User: Which surface of human bone morphogenetic protein 10 does this antibody Fv cover?

Target: NAKGNYCKRTPLYIDFKEIGWDSWIIAPPGYEAYECRGVCNYPLAEHLTPTKHAIIQALVHLKNSQKASKACCVPTKLEPISILYLDKGVVTYKFKYEGMAVSECGCR

Starting Fv: VH: QVQLQQSGPRLVRPSQTLSLTCAISGDSVSSSSAIWSWIRQSPSRGLEWLGRTFYNKKWLDDYAVSVKSRITVNPDTSRNQFTLQLNSVTPEDTALYYCARIDLPGPVTHLFFDYWGQGTLVTVSS VL: QSALTQPASVSGSPGQSITISCTGTSSDIGGDYGVSWYQQHPDKAPKVLLYEDSKRSSGVSSRFSGSKSGNTASLTISGLQAEDQADYHCSSITKNGREVFGGGTKLTVL

The predicted pose of the binder on its target:
């Protein structure tokens, strides 16, 4: 496949109004969350930090695709954002609202 | 450029209501990207946050626990200002009063007071 | 009285480094909320130096740095200069979304 099909972090802007979360998130109006897109073909590149299980799964798929699916392109590191939001009606600021943006993708 | 201009009396008698006004230029009191606050300063207590209001789909008010029963912060959109009313004052309410803004910029939220009024020294005494 | 505790005064000589501490409870300072630091010269309103524990406001010298560990935030001023003589205030947002300030620290440059 083309190099653009392998597992990588891809821009994904989240507009809180579009997903209805502006009902409780006051600021920011949106943010860059990223997503992990692409395939995990054997051999799995080292920068994708594949587990031994993912390597074995990718090998089984390569030899017989009916026995196993490919390893999955998923977030391996996540980062927080700062938000101002309503928590049970109370205006609350959270400097590190965890798990909101992807910093690294990998094969698992 | 944002400017906050304070006005109000400098002497208030005990048991009366302290009223101060903060007029805004260069921004709107109803802006969804700003929070409008009152802070006071005295030698014994230092800086003390009193309360704030801001508009996000509705007016959202909150006040410091120490003054919650006596305080109101009111926006006035027609005059582009906001006011402090503090009821039943005592000499312990003597302080330098500031209004201040927090800017809520679009992609990044910063919670610090970027513009302050000039300050109004209010004395509570008979 | 202040929710956050700062030393009342600190002093240093030009060129030296000083650190001002700011300590509170976990609900006042130790949570997910960032600490800000303000500089206040006599007869002037406070001016923000740092926010989100360690980020410098626009135009603030790199001589000012900040950190937070547990329930204690620190402002460090390196290369102390005469114009640094001022009052310094820390602030944070409590768990209930309200602002709190420290009692203030008077810095004297000797």
């Amino acid at each position: 496949n083309a190099k653009g099909n392998y597992c990588k972090r891809t821009p994904l802007y989240i507009d809180f109004k579009e997903i209805g979360w502006d009902s409780w998130i006051i600021a920011p109006p949106g943010y860059e969350a990223y997503e992990c897109r692409g395939v995990c073909n054997y051999p799995l590149a080292e920068h994708l930090t594949p587990t031994k299980h993912a390597i074995i799964q990718a090998l089984v798929h390569l030899k017989n695709s009916q026995k196993a699916s490919k390893a999955c392109c998923v977030p391996t590191k996540l980062e927080p954002i700062s938000i101002l939001y309503l928590d049970k009606g109370v205006v609350t600021y959270k400097f590190k609202y965890e798990g909101m943006a992807v910093s690294e993708c990998g094969c698992r | 450029q944002v400017q906050l201009q304070q006005s109000g009396p400098r002497l208030v008698r005990p048991s009366q209501t302290l009223s101060l006004t903060c007029a805004i230029s260069g921004d709107s009191v109803s802006s969804s990207s700003a929070i409008w606050s009152w802070i006071r300063q005295s030698p014994s207590r230092g800086l003390e946050w009193l309360g704030r209001t801001f508009y996000n789909k509705k007016w959202l008010d909150d006040y410091a626990v120490s003054v919650k029963s006596r305080i109101t912060v009111n926006p006035d959109t027609s005059r582009n200002q906001f006011t402090l009313q503090l009821n039943s004052v005592t000499p312990e309410d003597t302080a330098l009063y500031y209004c201040a803004r927090i800017d809520l910029p679009g992609p990044v939220t910063h919670l610090f007071f970027d513009y302050w009024g000039q300050g109004t020294l209010v004395t509570v005494s008979s | 009285q202040s929710a956050l505790t700062q030393p009342a005064s600190v002093s240093g000589s030009p060129g030296q480094s000083i650190t001002i501490s700011c300590t509170g409870t976990s609900s006042d300072i130790g949570g997910d909320y960032g600490v800000s630091w303000y500089q206040q010269h006599p007869d002037k309103a406070p001016k923000v130096l740092l926010y989100e524990d360690s980020k410098r406001s626009s135009g603030v010298s790199s001589r000012f740095s900040g950190s937070k560990s547990g329930n204690t935030a620190s402002l460090t001023i390196s290369g102390l200069q005469a114009e640094d003589q001022a009052d310094y205030h820390c602030s944070s947002i409590t768990k209930n979304g309200r602002e709190v300030f420290g009692g203030g620290t008077k810095l004297t440059v000797l």

Advisor: It covers a largely hydrophobic patch of strands and loops, including I26, L84, V91, Y93 and F95, along with the charged D22 and K94. All structures and binding outcomes here come from computation, not measurement. Binder residues carry H: or L: for the heavy or light chain, target residues have no prefix, and numbering is sequential along each chain. The baseline is the best design so far.

User: Does L:D32F tend to improve or spoil binding?

Advisor: L:D32, in CDR-L1, forms a salt bridge with K94 and a backbone hydrogen bond with F95. The replacement tends to spoil predicted binding. No reliable pose emerges, though losing the charge pair is a plausible cost.

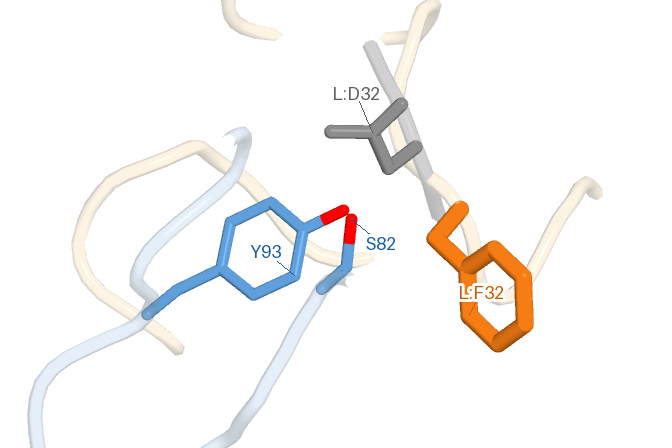
L:D32F near S82 and Y93, with the old binder overlaid on the new pose, the old side chain gray, the new orange and target residues blue. Only one of the repeated predictions is pictured each time, with dashes for its possible hydrogen bonds; a bond that most other predictions lack is treated as absent in the text.

User: Is L:Y33D likely to be harmful?

Advisor: L:Y33 rests against Y93, yet the replacement is predicted to be neutral, so the baseline stays. The pose is too uncertain to explain why.

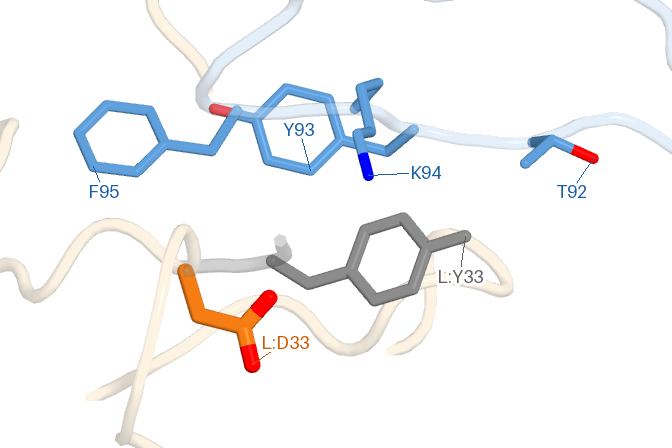
L:Y33D with target T92, Y93, K94 and F95.

User: Does a candidate combining H:T109L and L:D32F gain or lose affinity?

Advisor: H:T109, in CDR-H3, only grazes A27, P28, S82, L84 and Y93, while L:D32 holds K94 and F95. The candidate gains predicted affinity and becomes the baseline. H:L109 nestles against A27, S82, I83, L84 and Y93, whereas H:F112's neighbouring light chain places L:F32 without any lasting target contact. Since L:D32F alone does worse, the credit goes to leucine, which probably fills this hydrophobic site better than the smaller, polar threonine.

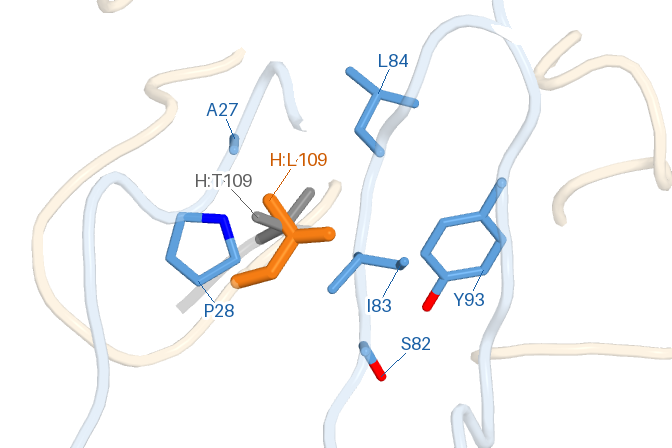
H:T109L among target A27, P28, S82, I83, L84 and Y93.

User: Does H:F112Y tend to help or hurt?

Advisor: H:F112 has no stable target contact, and the replacement seems to do neither in the predictions. Contacts shift elsewhere, but tyrosine also stays clear of the target, so its hydroxyl apparently adds nothing.

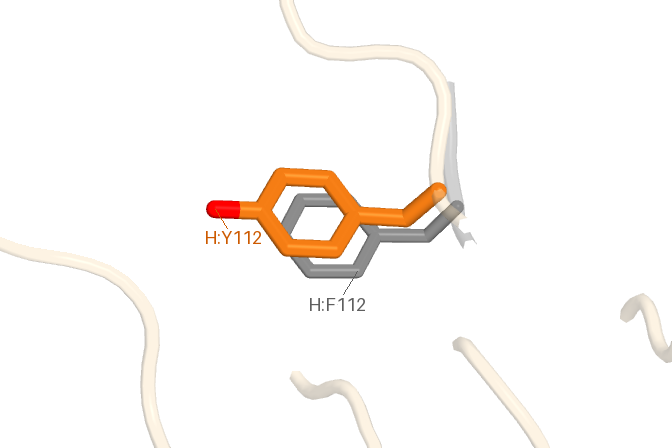
H:F112Y, with no target residue close enough to draw.

User: Is H:L111I likely to harm binding?

Advisor: H:L111 lies against Y93, and yes, the predictions suggest probable harm. Isoleucine still meets Y93, but amid other shifts H:L109 loses A27 and H:L60 loses V91. Branching nearer the backbone may disturb the fit of CDR-H3.

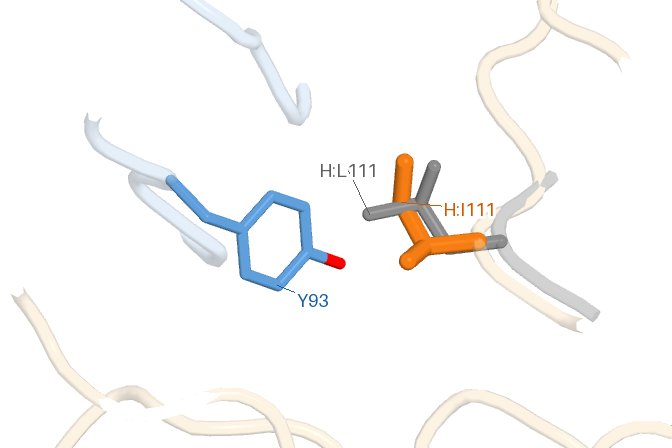
H:L111I beside target Y93.

User: Explain whether H:N56H gains or loses affinity against the baseline.

Advisor: H:N56, in CDR-H2, touches I26. The candidate gains slightly in predicted affinity and is carried forward. Histidine keeps I26 and takes over from H:K57 in hydrogen bonding to the D22 backbone, while L:K95 gains a backbone hydrogen bond with Y93. The small benefit may reflect this rearrangement as a whole.

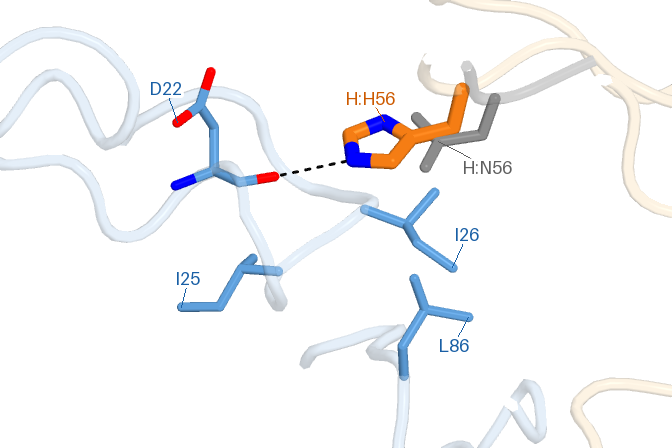
H:N56H with target D22, I25, I26 and L86.

User: Would H:G106M improve or spoil binding?

Advisor: H:G106 skims P28, P29 and G30. Methionine is predicted to spoil binding. It reaches P29, but the bond between L:K95 and Y93 disappears. A long side chain may be hard to accommodate beside this target loop.

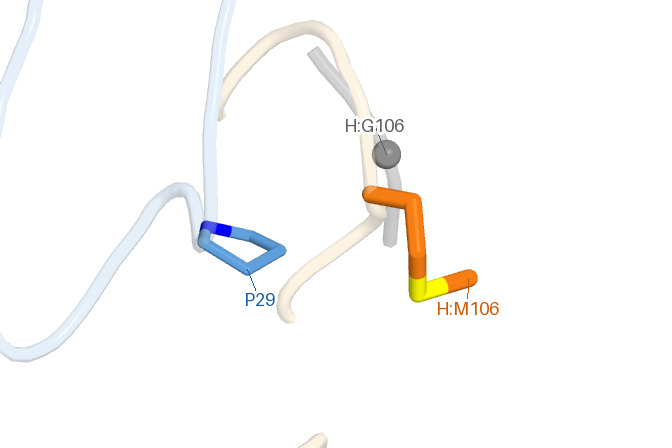
H:G106M beside target P29.

User: Is L:T94L likely to do harm?

Advisor: L:T94, in CDR-L3, just brushes Y93. No, the modelled effect is neutral. Leucine makes equally marginal contact, so its added hydrophobic surface probably goes unused.

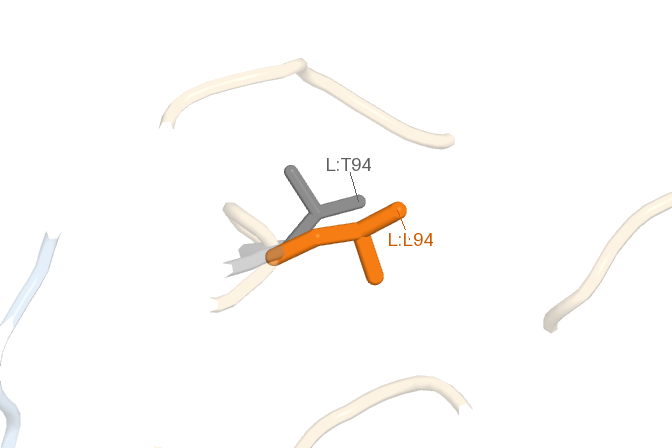
L:T94L, with no target residue in drawing range.

User: Does L:K95R gain or lose affinity?

Advisor: L:K95 pairs with Y93, backbone to backbone. Predicted affinity is conserved. Arginine keeps both that hydrogen bond and the positive charge, which may make the two interchangeable.

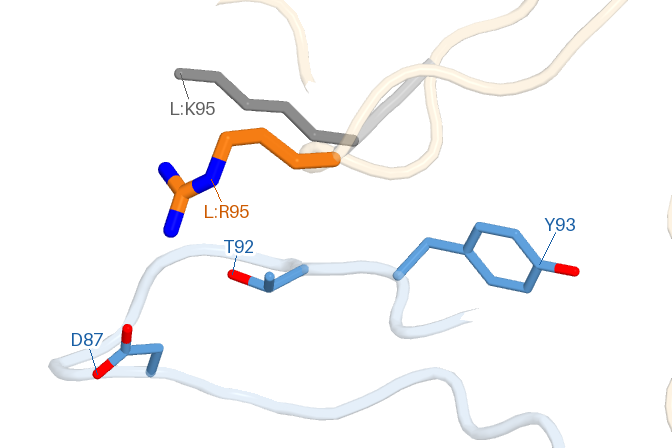
L:K95R with target D87, T92 and Y93.

User: Does H:V108K tend to improve binding or spoil it?

Advisor: H:V108 lightly touches P28, and the replacement is predicted to do neither. Lysine finds no steady partner on the target, and presumably leaves its charge in water.

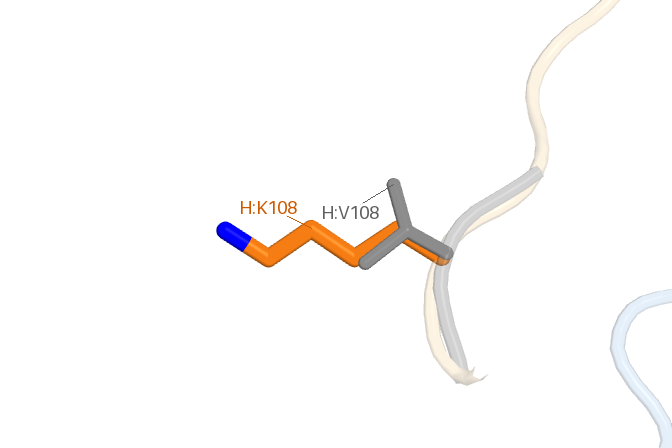
Close-up of H:V108K, with no target residue drawn.

User: Is L:N96V likely to be harmful?

Advisor: L:N96 sits at the fringe of V90, V91 and T92. Yes, the computed result is probably worse. Valine only grazes V91, and the D22 backbone bond passes from H:H56 back to H:K57. These contacts offer no clear explanation.

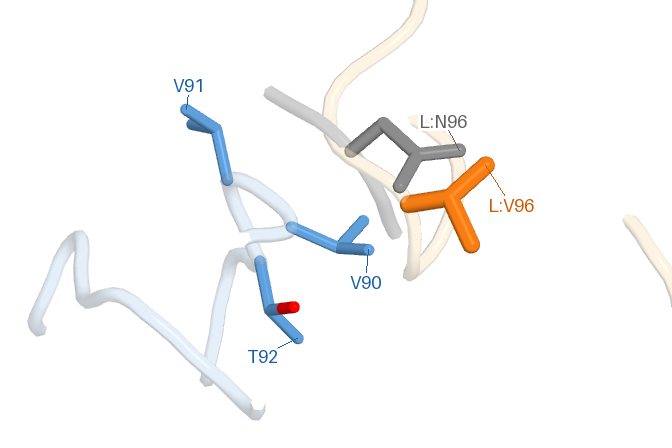
L:N96V near target V90, V91 and T92.

User: Does affinity rise or fall with H:L109E?

Advisor: H:L109 fits against A27, S82, I83, L84 and Y93. Predicted affinity falls. Glutamate holds none of these contacts, the pose shifts, and L:I93 loses Y93. Burying a carboxylate in this mostly nonpolar site is probably too costly.

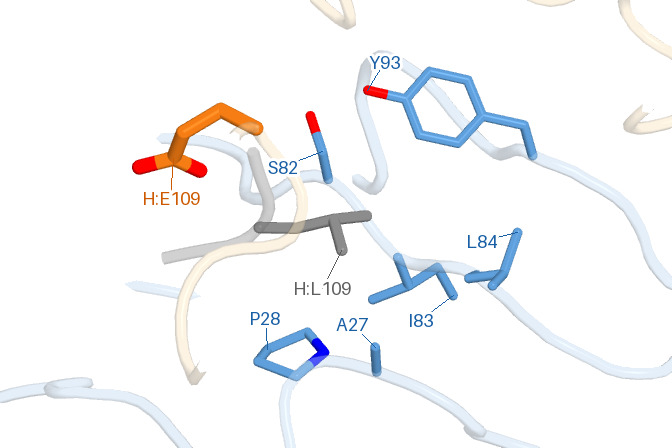
H:L109E with target A27, P28, S82, I83, L84 and Y93.

User: Does L:K95W tend to improve or spoil binding?

Advisor: L:K95 has its backbone bond with Y93, and tryptophan tends to spoil modelled binding. It leans on K94, but the bond is lost, and both H:L104 and H:L109 leave A27. The bulky ring may pull the backbones out of alignment.

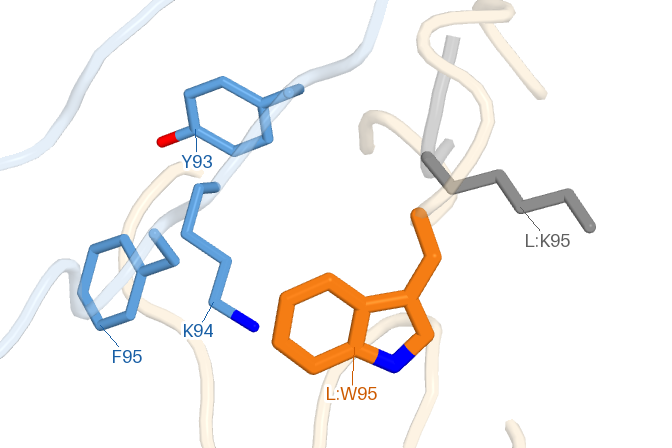
L:K95W with target Y93, K94 and F95.

User: Are H:L60K and H:P107V together likely to be harmful?

Advisor: In the baseline, H:L60 has faint contact with I26, L86 and V91, and H:P107 with Y13, P28, G30 and Y31. Yes, predicted binding is far worse, with no trustworthy pose. A charge beside hydrophobic residues or the loss of proline's rigidity could be responsible, but neither replacement is tested alone.

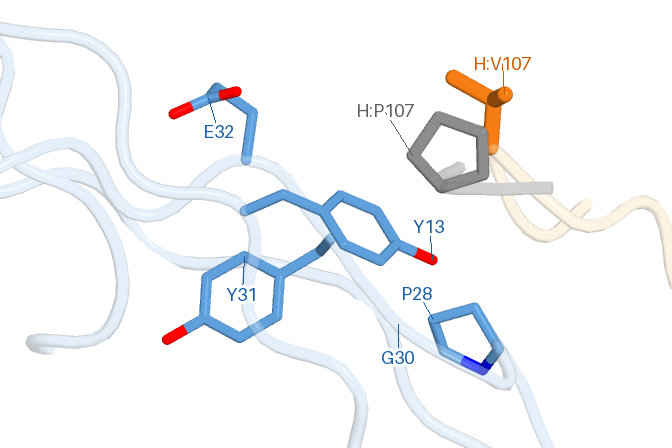
H:P107V with target Y13, P28, G30, Y31 and E32.

User: Does H:H56N with L:G34A gain or lose affinity?

Advisor: H:H56 touches I26 and bonds to the D22 backbone, while L:G34 scarcely reaches F95. Predicted affinity is conserved, so the baseline stands. Asparagine keeps I26, H:K57 resumes the D22 bond, and alanine meets F95 as L:Y33 leaves it. These exchanges may roughly cancel.

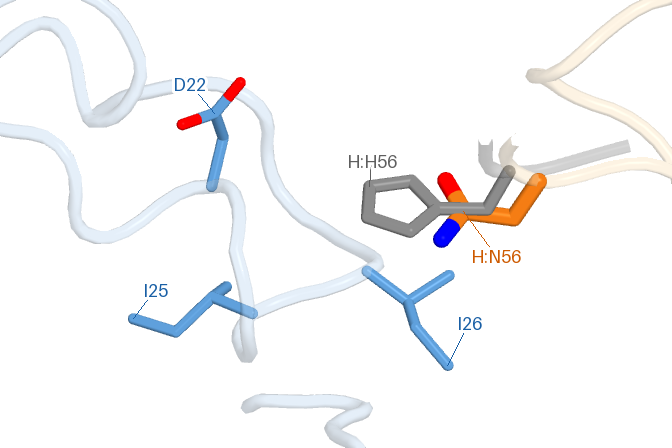
H:H56N with target D22, I25 and I26.

User: Does H:P105Y tend to help or hurt binding?

Advisor: H:P105, in CDR-H3, brushes P29. The replacement improves predicted binding and joins the baseline. Tyrosine makes no persistent target contact, so the contacts do not explain the gain. Removing proline might let the loop settle more comfortably.

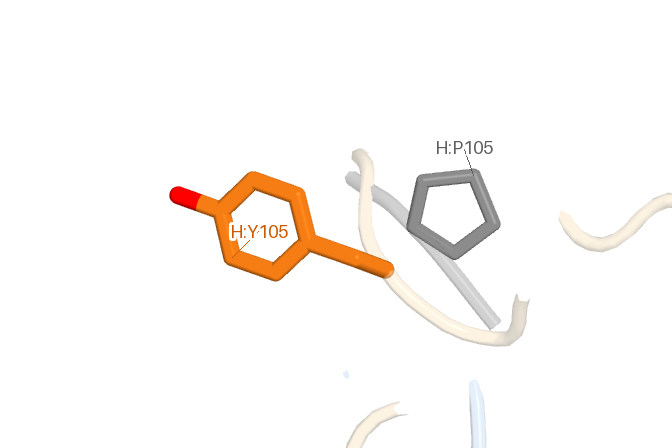
H:P105Y, with no target residue near enough to show.

User: Is H:G106S with L:R98Y likely to be harmful?

Advisor: H:G106 skims P28, P29 and G30, and L:R98 has no regular target partner. No, the pair is predicted to be neutral and is not kept. Serine grazes P28 and P29, and tyrosine stays unengaged. A small residue may fit at H:106 more easily than methionine does.

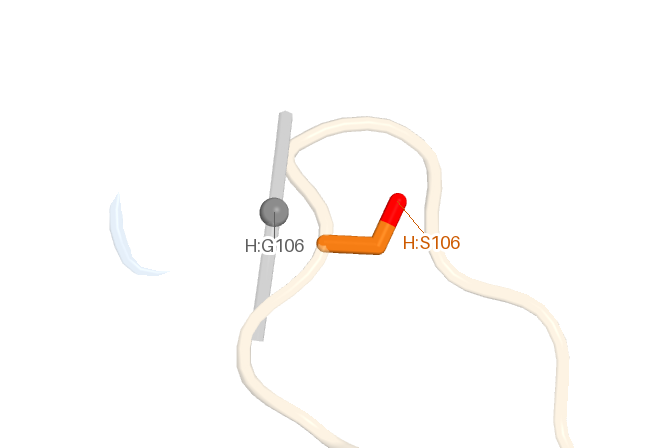
Close-up of H:G106S, with no target residue drawn.

User: Explain whether L:K95E gains or loses affinity.

Advisor: L:K95 still bonds with the Y93 backbone. The candidate loses predicted affinity. Glutamate drops that bond and only brushes T92. Together with arginine and tryptophan, this suggests that the side chain influences whether the backbones pair, with a long, flexible, positive one suiting best.

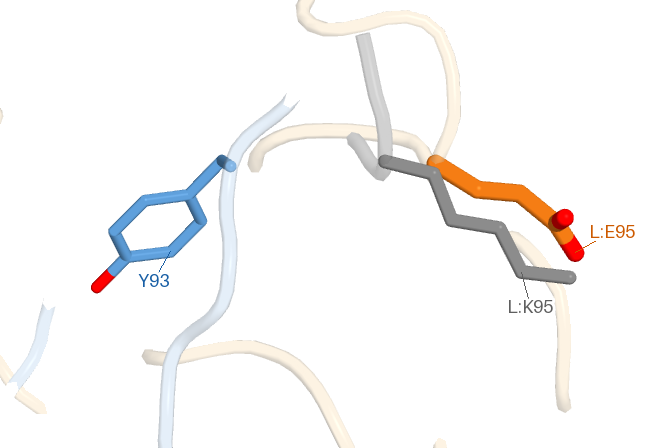
L:K95E beside target Y93.

User: On the present baseline, does L:Y33D improve or spoil binding?

Advisor: L:Y33 now rests on F95, and the replacement seems to do neither in the predictions. Aspartate keeps that contact and L:E52 also reaches F95, so the binder's ring appears dispensable.

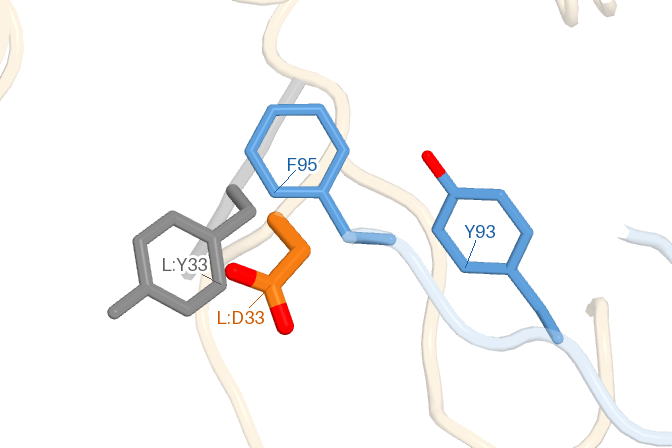
L:Y33D with target Y93 and F95.

User: Which design is best overall?

Advisor: It is the one carrying H:N56H, H:P105Y, H:T109L and L:D32F. Its predicted binding is far better than the start's, with moderate confidence in the modelled interface.

Final Fv: VH: QVQLQQSGPRLVRPSQTLSLTCAISGDSVSSSSAIWSWIRQSPSRGLEWLGRTFYHKKWLDDYAVSVKSRITVNPDTSRNQFTLQLNSVTPEDTALYYCARIDLYGPVLHLFFDYWGQGTLVTVSS VL: QSALTQPASVSGSPGQSITISCTGTSSDIGGFYGVSWYQQHPDKAPKVLLYEDSKRSSGVSSRFSGSKSGNTASLTISGLQAEDQADYHCSSITKNGREVFGGGTKLTVL

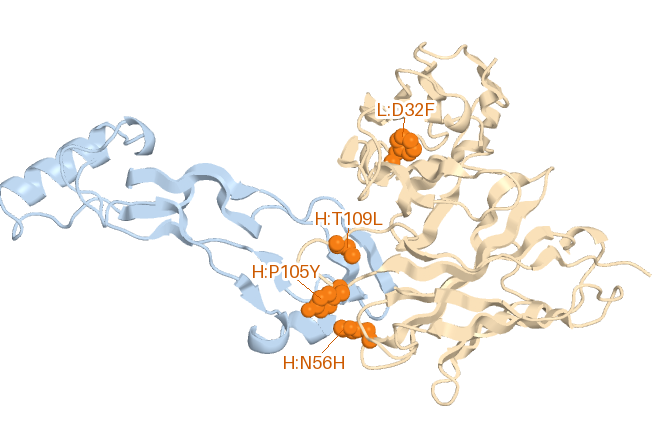
The whole final complex, with the target pale blue, the binder pale orange and side chains that differ from the start as orange spheres.

User: What does this target want from a binder?

Advisor: The predictions favor a hydrophobic centre, with leucine at H:109 against A27, S82, I83, L84 and Y93. H:L111 and L:I93 also meet Y93, and H:L104 meets A27. In CDR-H2, H:F54 covers I26 and V91, H:L60 adds to V91, H:K57 forms a salt bridge with D22, and histidine is slightly preferred at H:56. Lysine or arginine at L:95 preserves the backbone bond with Y93.

Tyrosine is favored over proline at H:105 for unclear reasons, whereas L:F32 is carried along with no evidence of a benefit of its own. L:33, L:94, H:108 and H:112 tolerate the replacements tried.

The predictions argue against glutamate at H:109, methionine at H:106, tryptophan or glutamate at L:95, and especially H:L60K combined with H:P107V. With less certainty, they also disfavor H:L111I and L:N96V.